The target was a helix-turn-helix DNA binding domain protein from unclassified Caudoviricetes.

Target sequence: MSDVLVTDDEFEYGIWRYPNPDMPSKAPQGYLWLAGMSRKQAERWIDEWINDGGRPGAFSVVRRPRGAWTRVS

Starting minibinder: SIIAELKAILADLVPRIEEVVRRHPPSEEARMASEIVVDEARNTDGASVAYLEDKVRQLAMHLAYLILAAARRARRRRRGGGR

Predicted complex (target, then binder):
Amino acid sequence: MSDVLVTDDEFEYGIWRYPNPDMPSKAPQGYLWLAGMSRKQAERWIDEWINDGGRPGAFSVVRRPRGAWTRVS
Amino acid sequence: SIIAELKAILADLVPRIEEVVRRHPPSEEARMASEIVVDEARNTDGASVAYLEDKVRQLAMHLAYLILAAARRARRRRRGGGR
Repeated sequence: MSDVLVTDDEFEYGIWRYPNPDMPSKAPQGYLWLAGMSRKQAERWIDEWINDGGRPGAFSVVRRPRGAWTRVS
Repeated sequence: SIIAELKAILADLVPRIEEVVRRHPPSEEARMASEIVVDEARNTDGASVAYLEDKVRQLAMHLAYLILAAARRARRRRRGGGR
């Protein structure tokens, strides 16, 4: 039986970059651009990009679990 | 020309990013991202104005991120014991 403590803070957030397919890139499938941020920080970076005239599909917010505690035995 | 101006801005941003990474090593993820964005900024033959503007925006934001992260680490060192 596992006790898992889960909150809204159980994820790390970041920003995924989708490169322009017509130009060379070392990571043509996309890559993790910025990481280690809160959801609000990631959303703010993307909002700034859009407000400055950036292409809307260039970035998305991504997340990964921080990990769960599990009983040893 | 606009293209030449944008390429000049990229050429200026790339060494600034490389210097921050070298002097203030970031997380593994940020180091890998820096390598990718620098490579994209160096491979701009045939790029449109829109593409170059995209890269300038991305690299400027990337540099800002690295500088903020480095400043945060320097503040922790000063508060933690001063060297």

All structures and binding effects described here are model predictions, and experiments might show something different.

## Candidate 1

Glu40Trp, in the binder's second helix, was strongly disfavored by the calculation. The glutamate had hydrogen-bonded to target Ser25 and Tyr31 and rested against the tyrosine. With tryptophan there, the binder could not be placed reliably, perhaps because a bulky indole cannot stand in for a carboxylate that accepts hydrogen bonds. The starting design remained the template for further substitutions.

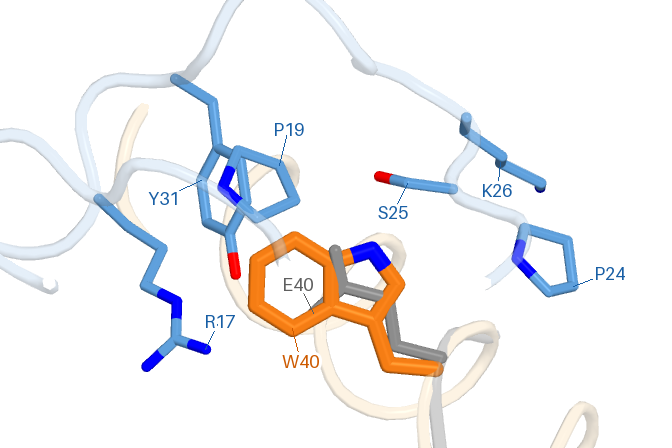
Glu40Trp overlaid on the template's pose near target Arg17, Ser25 and Tyr31, with the old side chain gray, the new one orange and target residues blue. The close-ups each come from a single predicted structure, whose polar contacts are dashed; only those that persist from model to model count as bonds in the text.

## Candidate 2

Ile36Lys+Asp54Asn ranked far worse and gave no dependable pose. Binder Ile36, in helix 2, had lain against target Tyr31, while Asp54, in helix 3, had formed salt bridges with target Arg17 and Arg55 and touched Trp49. Either putting a charge into a hydrophobic contact or neutralizing the aspartate could have been responsible.

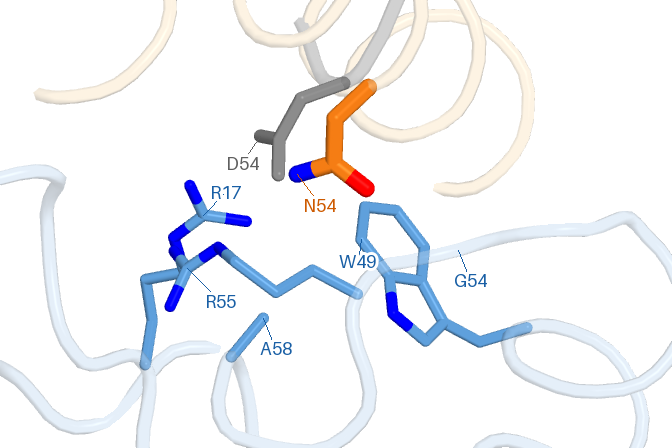
Asp54Asn overlaid on the template's pose, with target Arg17, Trp49 and Arg55.

## Candidate 3

Thr44Leu+Tyr65Asn brought a large predicted loss. Loop position 44 only grazed target Met23 with either side chain. In helix 3, Tyr65 had packed against target Leu34 and Trp45 and hydrogen-bonded to the Ala35 backbone, whereas asparagine kept only the Leu34 contact. Binder Glu29 also lost its salt bridge to target Arg64. Asparagine may have been too short, though its effect was not isolated.

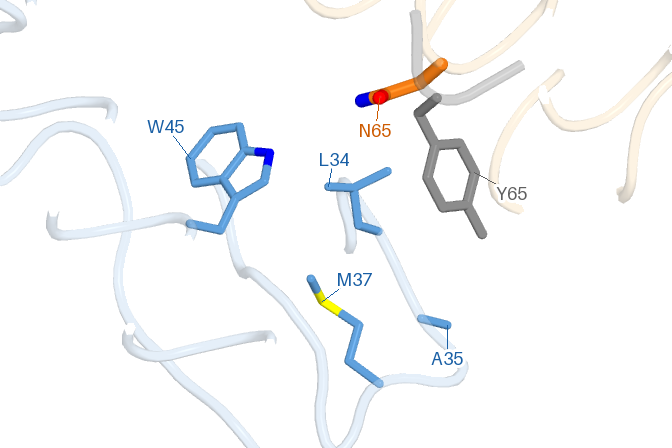
Tyr65Asn beside target Leu34, Ala35 and Trp45.

## Candidate 4

Asp39Ser, in helix 2, was predicted to stabilize the complex. The aspartate had leaned on target Lys26, while serine made no consistent contact. Binder Glu29 and Met61 picked up contacts with target Ala35 and Glu48, respectively, but binder Val37 loosened from target Tyr31 and binder Glu40 lost its hydrogen bond to target Ser25. These exchanges did not clearly explain the gain. This candidate became the template.

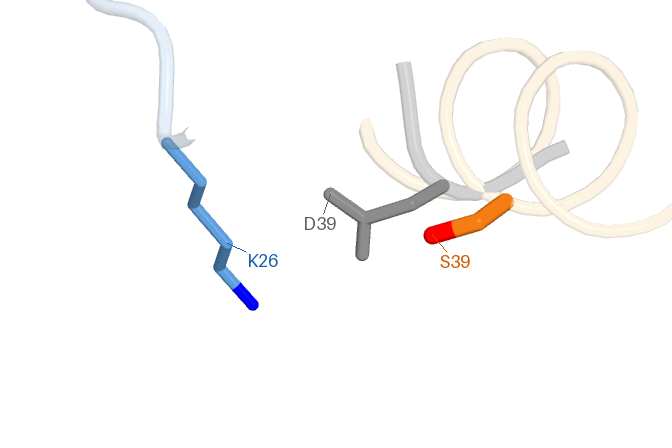
Asp39Ser beside target Lys26.

## Candidate 5

The calculation strongly disfavored Asp45Val+Gln58Ala. Loop position 45 brushed target Met23 both before and after. Gln58, in helix 3, had been far more engaged, hydrogen-bonding to target Arg17 and Tyr31 and packing against Trp33 and Phe59. Alanine made only glancing contacts, so it was the likelier cause, although this pair alone could not establish that.

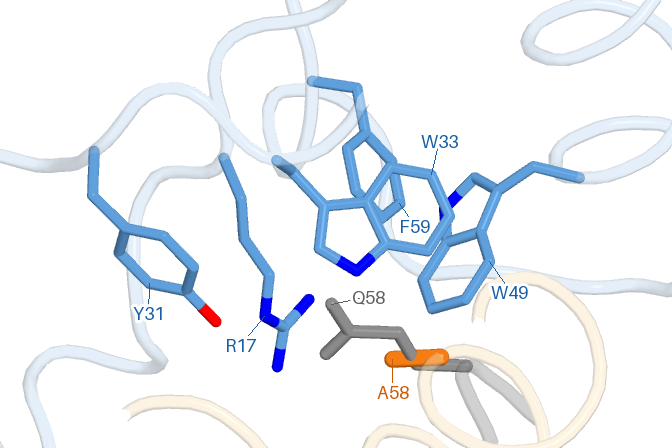
Gln58Ala among target Arg17, Tyr31, Trp33, Trp49 and Phe59.

## Candidate 6

Ala50Gly ranked far worse than the template. Neither residue had a lasting contact with the target, so the interface offered no explanation. The position lay in helix 3, and glycine's flexible backbone may have made that helix less stable.

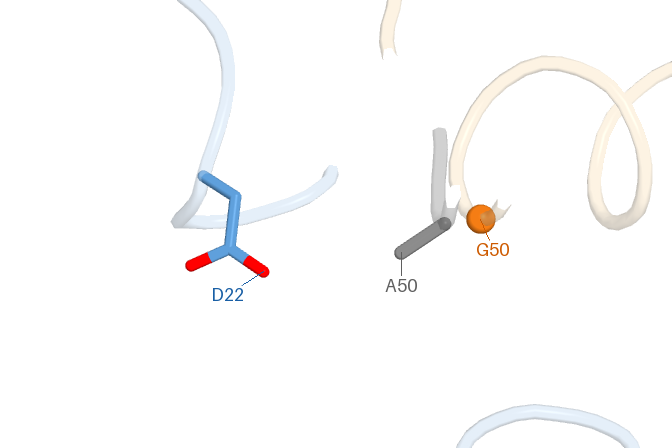
Ala50Gly shown with target Asp22.

## Candidate 7

Gln58Ala on its own was predicted to destabilize the complex severely, and no reliable pose emerged. Shortening this helix 3 side chain was therefore enough for a large loss without the loop substitution. A methyl group presumably could neither replace the glutamine's hydrogen bonds nor fill the space against target Trp33 and Phe59.

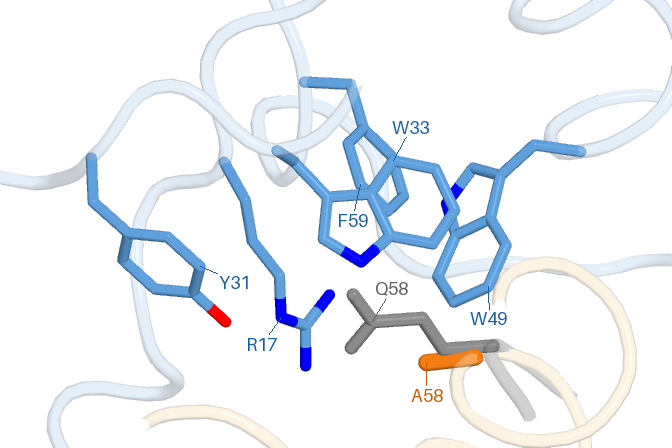
The single substitution Gln58Ala, with target Arg17, Tyr31, Trp33 and Phe59.

## Candidate 8

With Arg57Tyr, also in helix 3, came a large predicted loss. The arginine had run along target Trp49, Asp52, Gly53 and Gly54, donating a hydrogen bond to the Asp52 backbone. The candidate's placement was too uncertain to read contacts from, but a rigid ring probably could not follow that surface as the long, flexible arginine had.

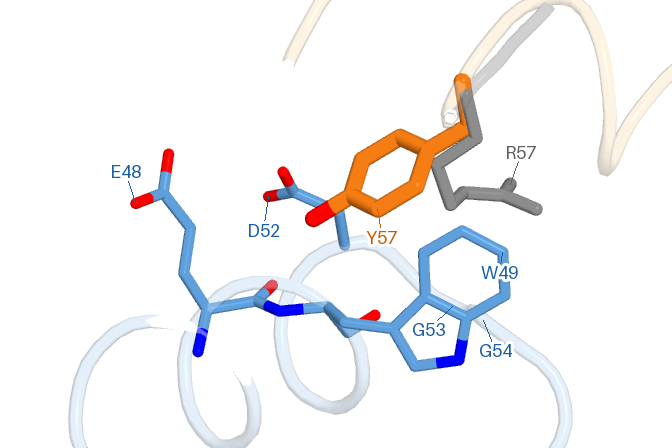
Arg57Tyr superimposed on the template's pose near target Trp49, Asp52, Gly53 and Gly54.

## Candidate 9

Val37Leu, in helix 2, was heavily disfavored and left the binding mode unresolved. Valine had only skimmed target Tyr31 and Trp33, so lost contacts hardly accounted for the result. One possibility is that the longer leucine did not fit between the helix and those rings.

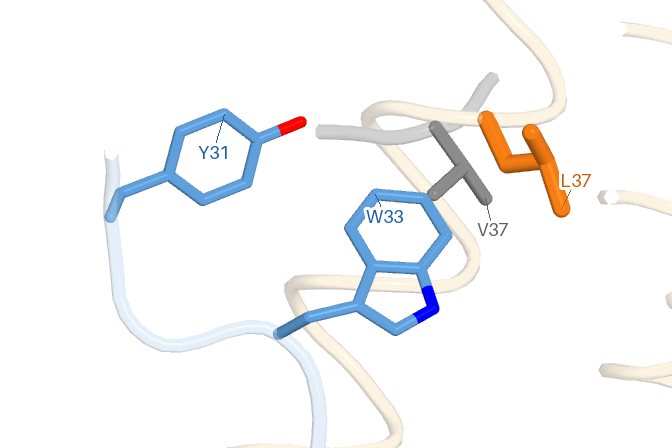
Val37Leu next to target Tyr31 and Trp33.

## Candidate 10

Asp54Gln+Gln58Ile, a turn apart in helix 3, ranked better. Position 54 gave up its salt bridge to target Arg17 but stayed against Trp49, and the glutamine reached target Gly54 and hydrogen-bonded to the Arg55 backbone. At position 58, isoleucine lost the hydrogen bonds to target Arg17 and Tyr31 and packed against Arg17, Trp33, Trp49 and Phe59.

The binder shifted, bringing its Glu35 into a salt bridge with target Lys26 and drawing its Glu40 away from target Tyr31. A branched hydrocarbon plausibly suited the aromatic cluster, but neither substitution could be credited alone. Both entered the template.

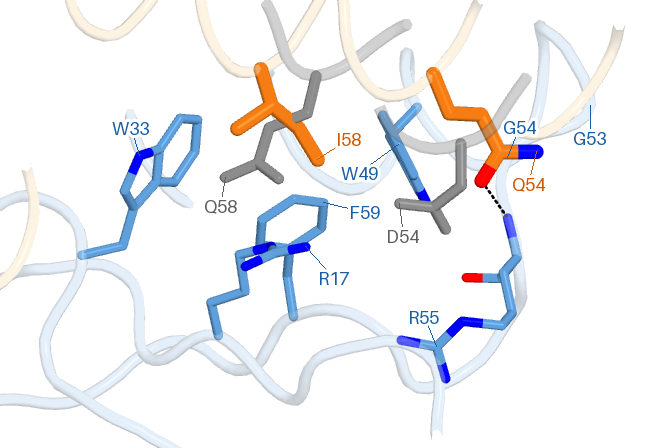
Asp54Gln+Gln58Ile with target Arg17, Trp33, Trp49, Arg55 and Phe59.

## Candidate 11

Glu35Arg+Arg72Gln was predicted to destabilize the complex greatly, and it yielded no trustworthy pose. Glu35, in helix 2, had paired with target Lys26, whereas Arg72, in helix 3, had scarcely reached target Gly36. Placing a positive charge opposite the lysine seemed the more probable cause, although the two substitutions were not separated.

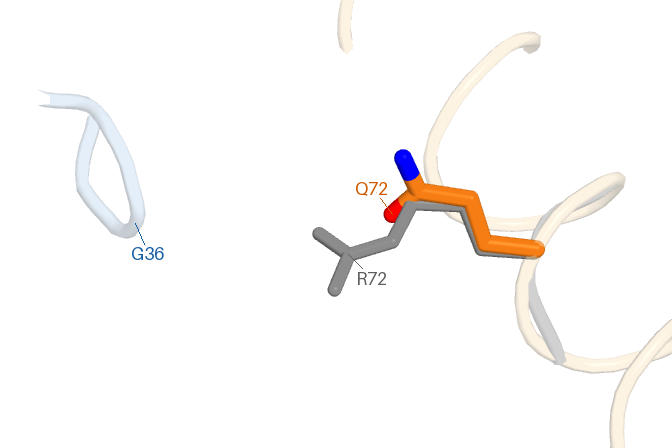
Arg72Gln overlaid on the template's pose near target Gly36.

## Candidate 12

Lys55Glu, in helix 3, ranked worse. The lysine had sat close to the like charge of target Arg17, and glutamate turned that into a salt bridge. However, binder Ala33, Glu40 and Tyr65 lost packing against target Trp33, Ser25 and Met37, respectively, while only binder Val37 gained a contact, with target Tyr31. Those scattered losses may have outweighed the new ion pair.

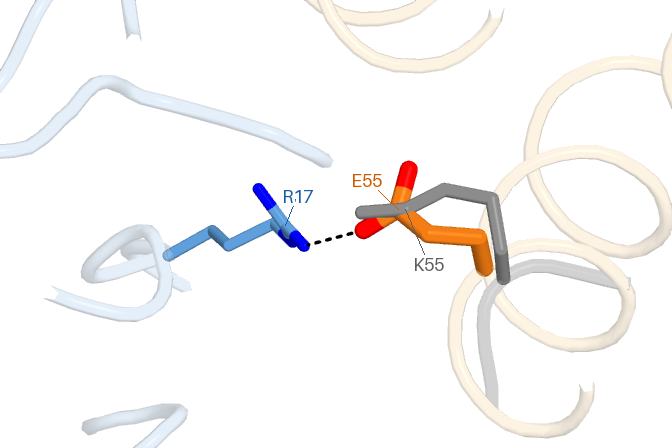
Lys55Glu beside target Arg17.

## Candidate 13

Glu40Phe produced a large predicted loss, with no convincing placement of the binder. In this template, the helix 2 glutamate had a salt bridge to target Arg17 and a hydrogen bond to Ser25. A phenyl ring could supply neither. Together with the earlier tryptophan, this suggested a polar site poorly suited to large aromatics.

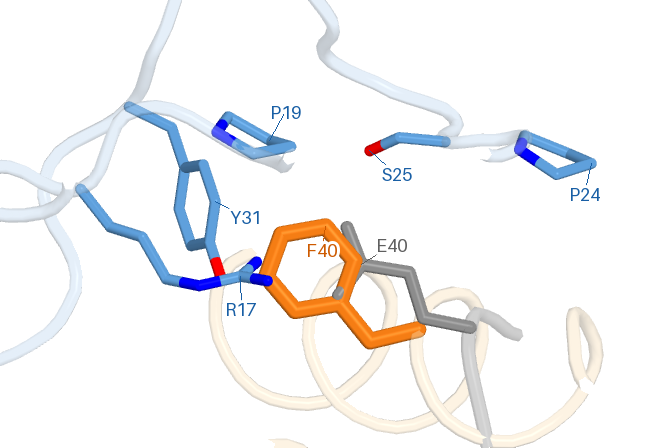
Glu40Phe superimposed on the template's pose near target Arg17, Ser25 and Tyr31.

## Candidate 14

Ala47Gly, in the loop before helix 3, was strongly disfavored. The alanine's faint contact with target Met23 disappeared. Binder Ala33, Ile36 and Glu40 also lost interactions with target Trp33, Ala27 and Ser25, respectively, though binder His62 gained a hydrogen bond to the target's Trp33 backbone. A more flexible loop may have held helix 2 less precisely.

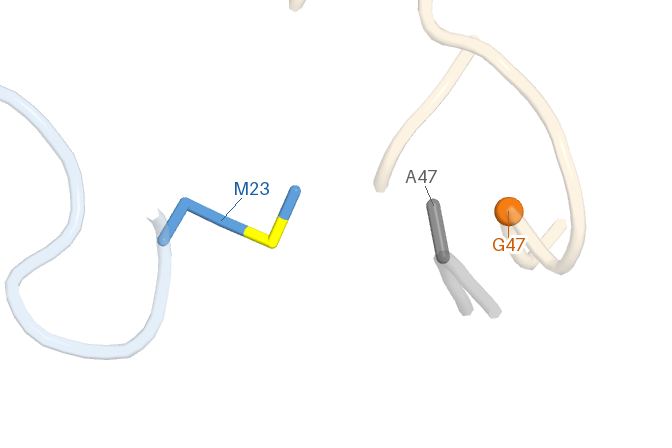
Ala47Gly near target Met23.

## Candidate 15

The calculation favored Tyr65His, in helix 3. Histidine preserved the packing against target Leu34 and the hydrogen bond to the Ala35 backbone, shedding only the Met37 contact. Unlike the earlier asparagine, it offered a polar ring that served both roles. That may explain why it was tolerated, but no new contact accounted for the gain. His65 was carried into the template.

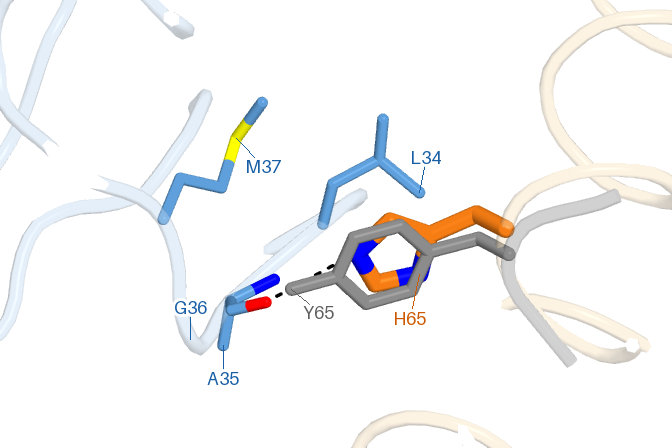
Tyr65His alongside target Leu34, Ala35 and Met37.

## Candidate 16

Thr44Asn+Gln54Lys ranked far worse. The loop substitution removed only a marginal contact with target Met23. In helix 3, lysine stayed against target Trp49 but lost the glutamine's Gly54 contact and Arg55 backbone hydrogen bond. Binder Arg57 exchanged a hydrogen bond to the target's Trp49 backbone for a salt bridge with Asp52. A positive charge near target Arg55 may have been unwelcome, though lysine was not tested alone.

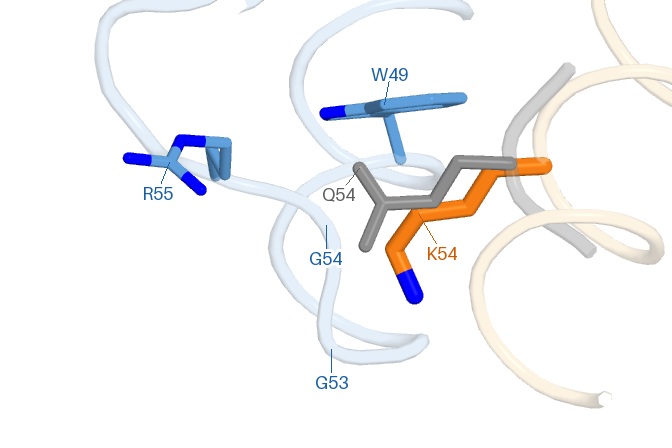
Gln54Lys with target Trp49, Gly54 and Arg55.

## Candidate 17

For Tyr51Ala, early in helix 3, the predicted loss was large. The ring had covered target Asn20 and Met23, whereas alanine hardly reached Asn20. Binder Glu29 also lost target Leu32 and Arg64, and binder Ala33 lost target Trp33, despite some new contacts along helix 3. The tyrosine therefore appeared to help set the orientation of the whole binder.

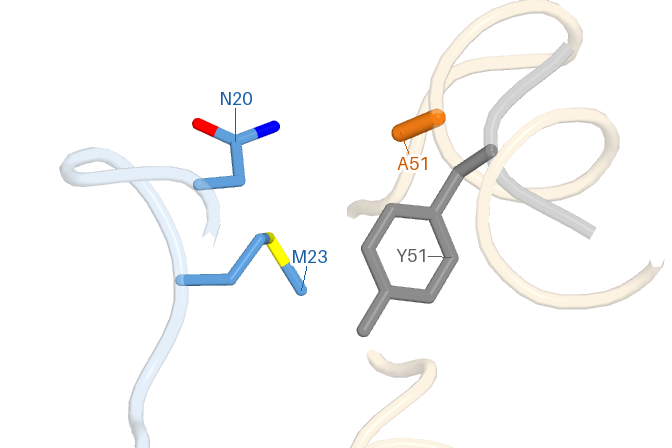
Tyr51Ala beside target Asn20 and Met23.

## Candidate 18

Arg57Trp was predicted to destabilize the complex substantially. The helix 3 arginine had hydrogen-bonded to the backbone of target Trp49 and Asp52. Tryptophan instead packed against target Trp33, Trp49 and Phe59, and binder Gln54 lost its hold on target Gly54 and Arg55. As with tyrosine at this position, an aromatic ring seemed a poor exchange for arginine's reach and backbone hydrogen bonding.

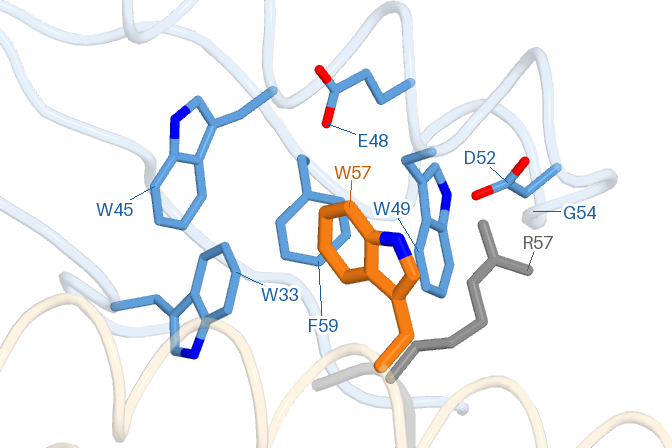
Arg57Trp among target Trp33, Trp49, Asp52 and Phe59.

## The final design

The best design was candidate 15, which carried Asp39Ser+Asp54Gln+Gln58Ile+Tyr65His. It ranked far better than the starting minibinder, and its interface was predicted with confidence.

Final sequence: SIIAELKAILADLVPRIEEVVRRHPPSEEARMASEIVVSEARNTDGASVAYLEQKVRILAMHLAHLILAAARRARRRRRGGGR

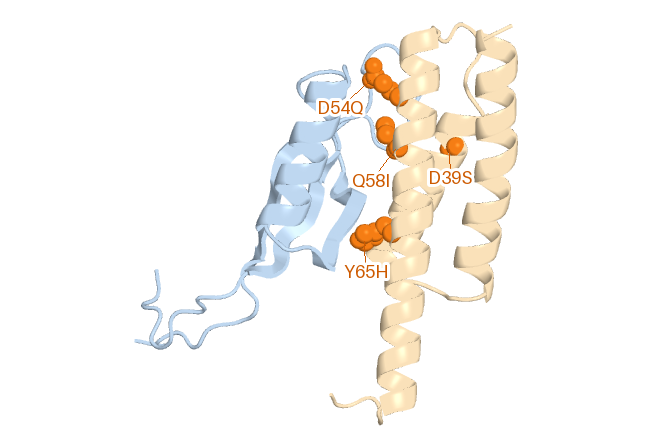
The final complex, with the target pale blue, the binder pale orange and side chains that differ from the start as orange spheres.

## What the target wants from a binder

The predictions favored a binder that laid helix 3 across the target's aromatic patch of Trp33, Trp45, Trp49 and Phe59. Binder Ile58, Met61 and His62 covered this patch, and position 58 needed more bulk than alanine provided. Around that core, the favored side chains could hydrogen-bond to the target's backbone: glutamine at 54 (introduced with Ile58), arginine at 57 and a polar ring at 65, preferably histidine. Binder Tyr51 supplied a broad surface against the target's Asn20 and Met23.

On helix 2, the favored design kept nonpolar Ala33 and Ile36 against target Tyr31, with acidic Glu29 and Glu40 facing target Arg64 and Arg17. Serine was preferred to aspartate at binder position 39.

The calculations argued against aromatics at binder positions 40 and 57, alanine at 51 and 58, leucine at 37 and glycine at 47 and 50. They also disfavored glutamate at 55 despite its salt bridge, so an attractive local contact was worth judging by what happened across the rest of the interface.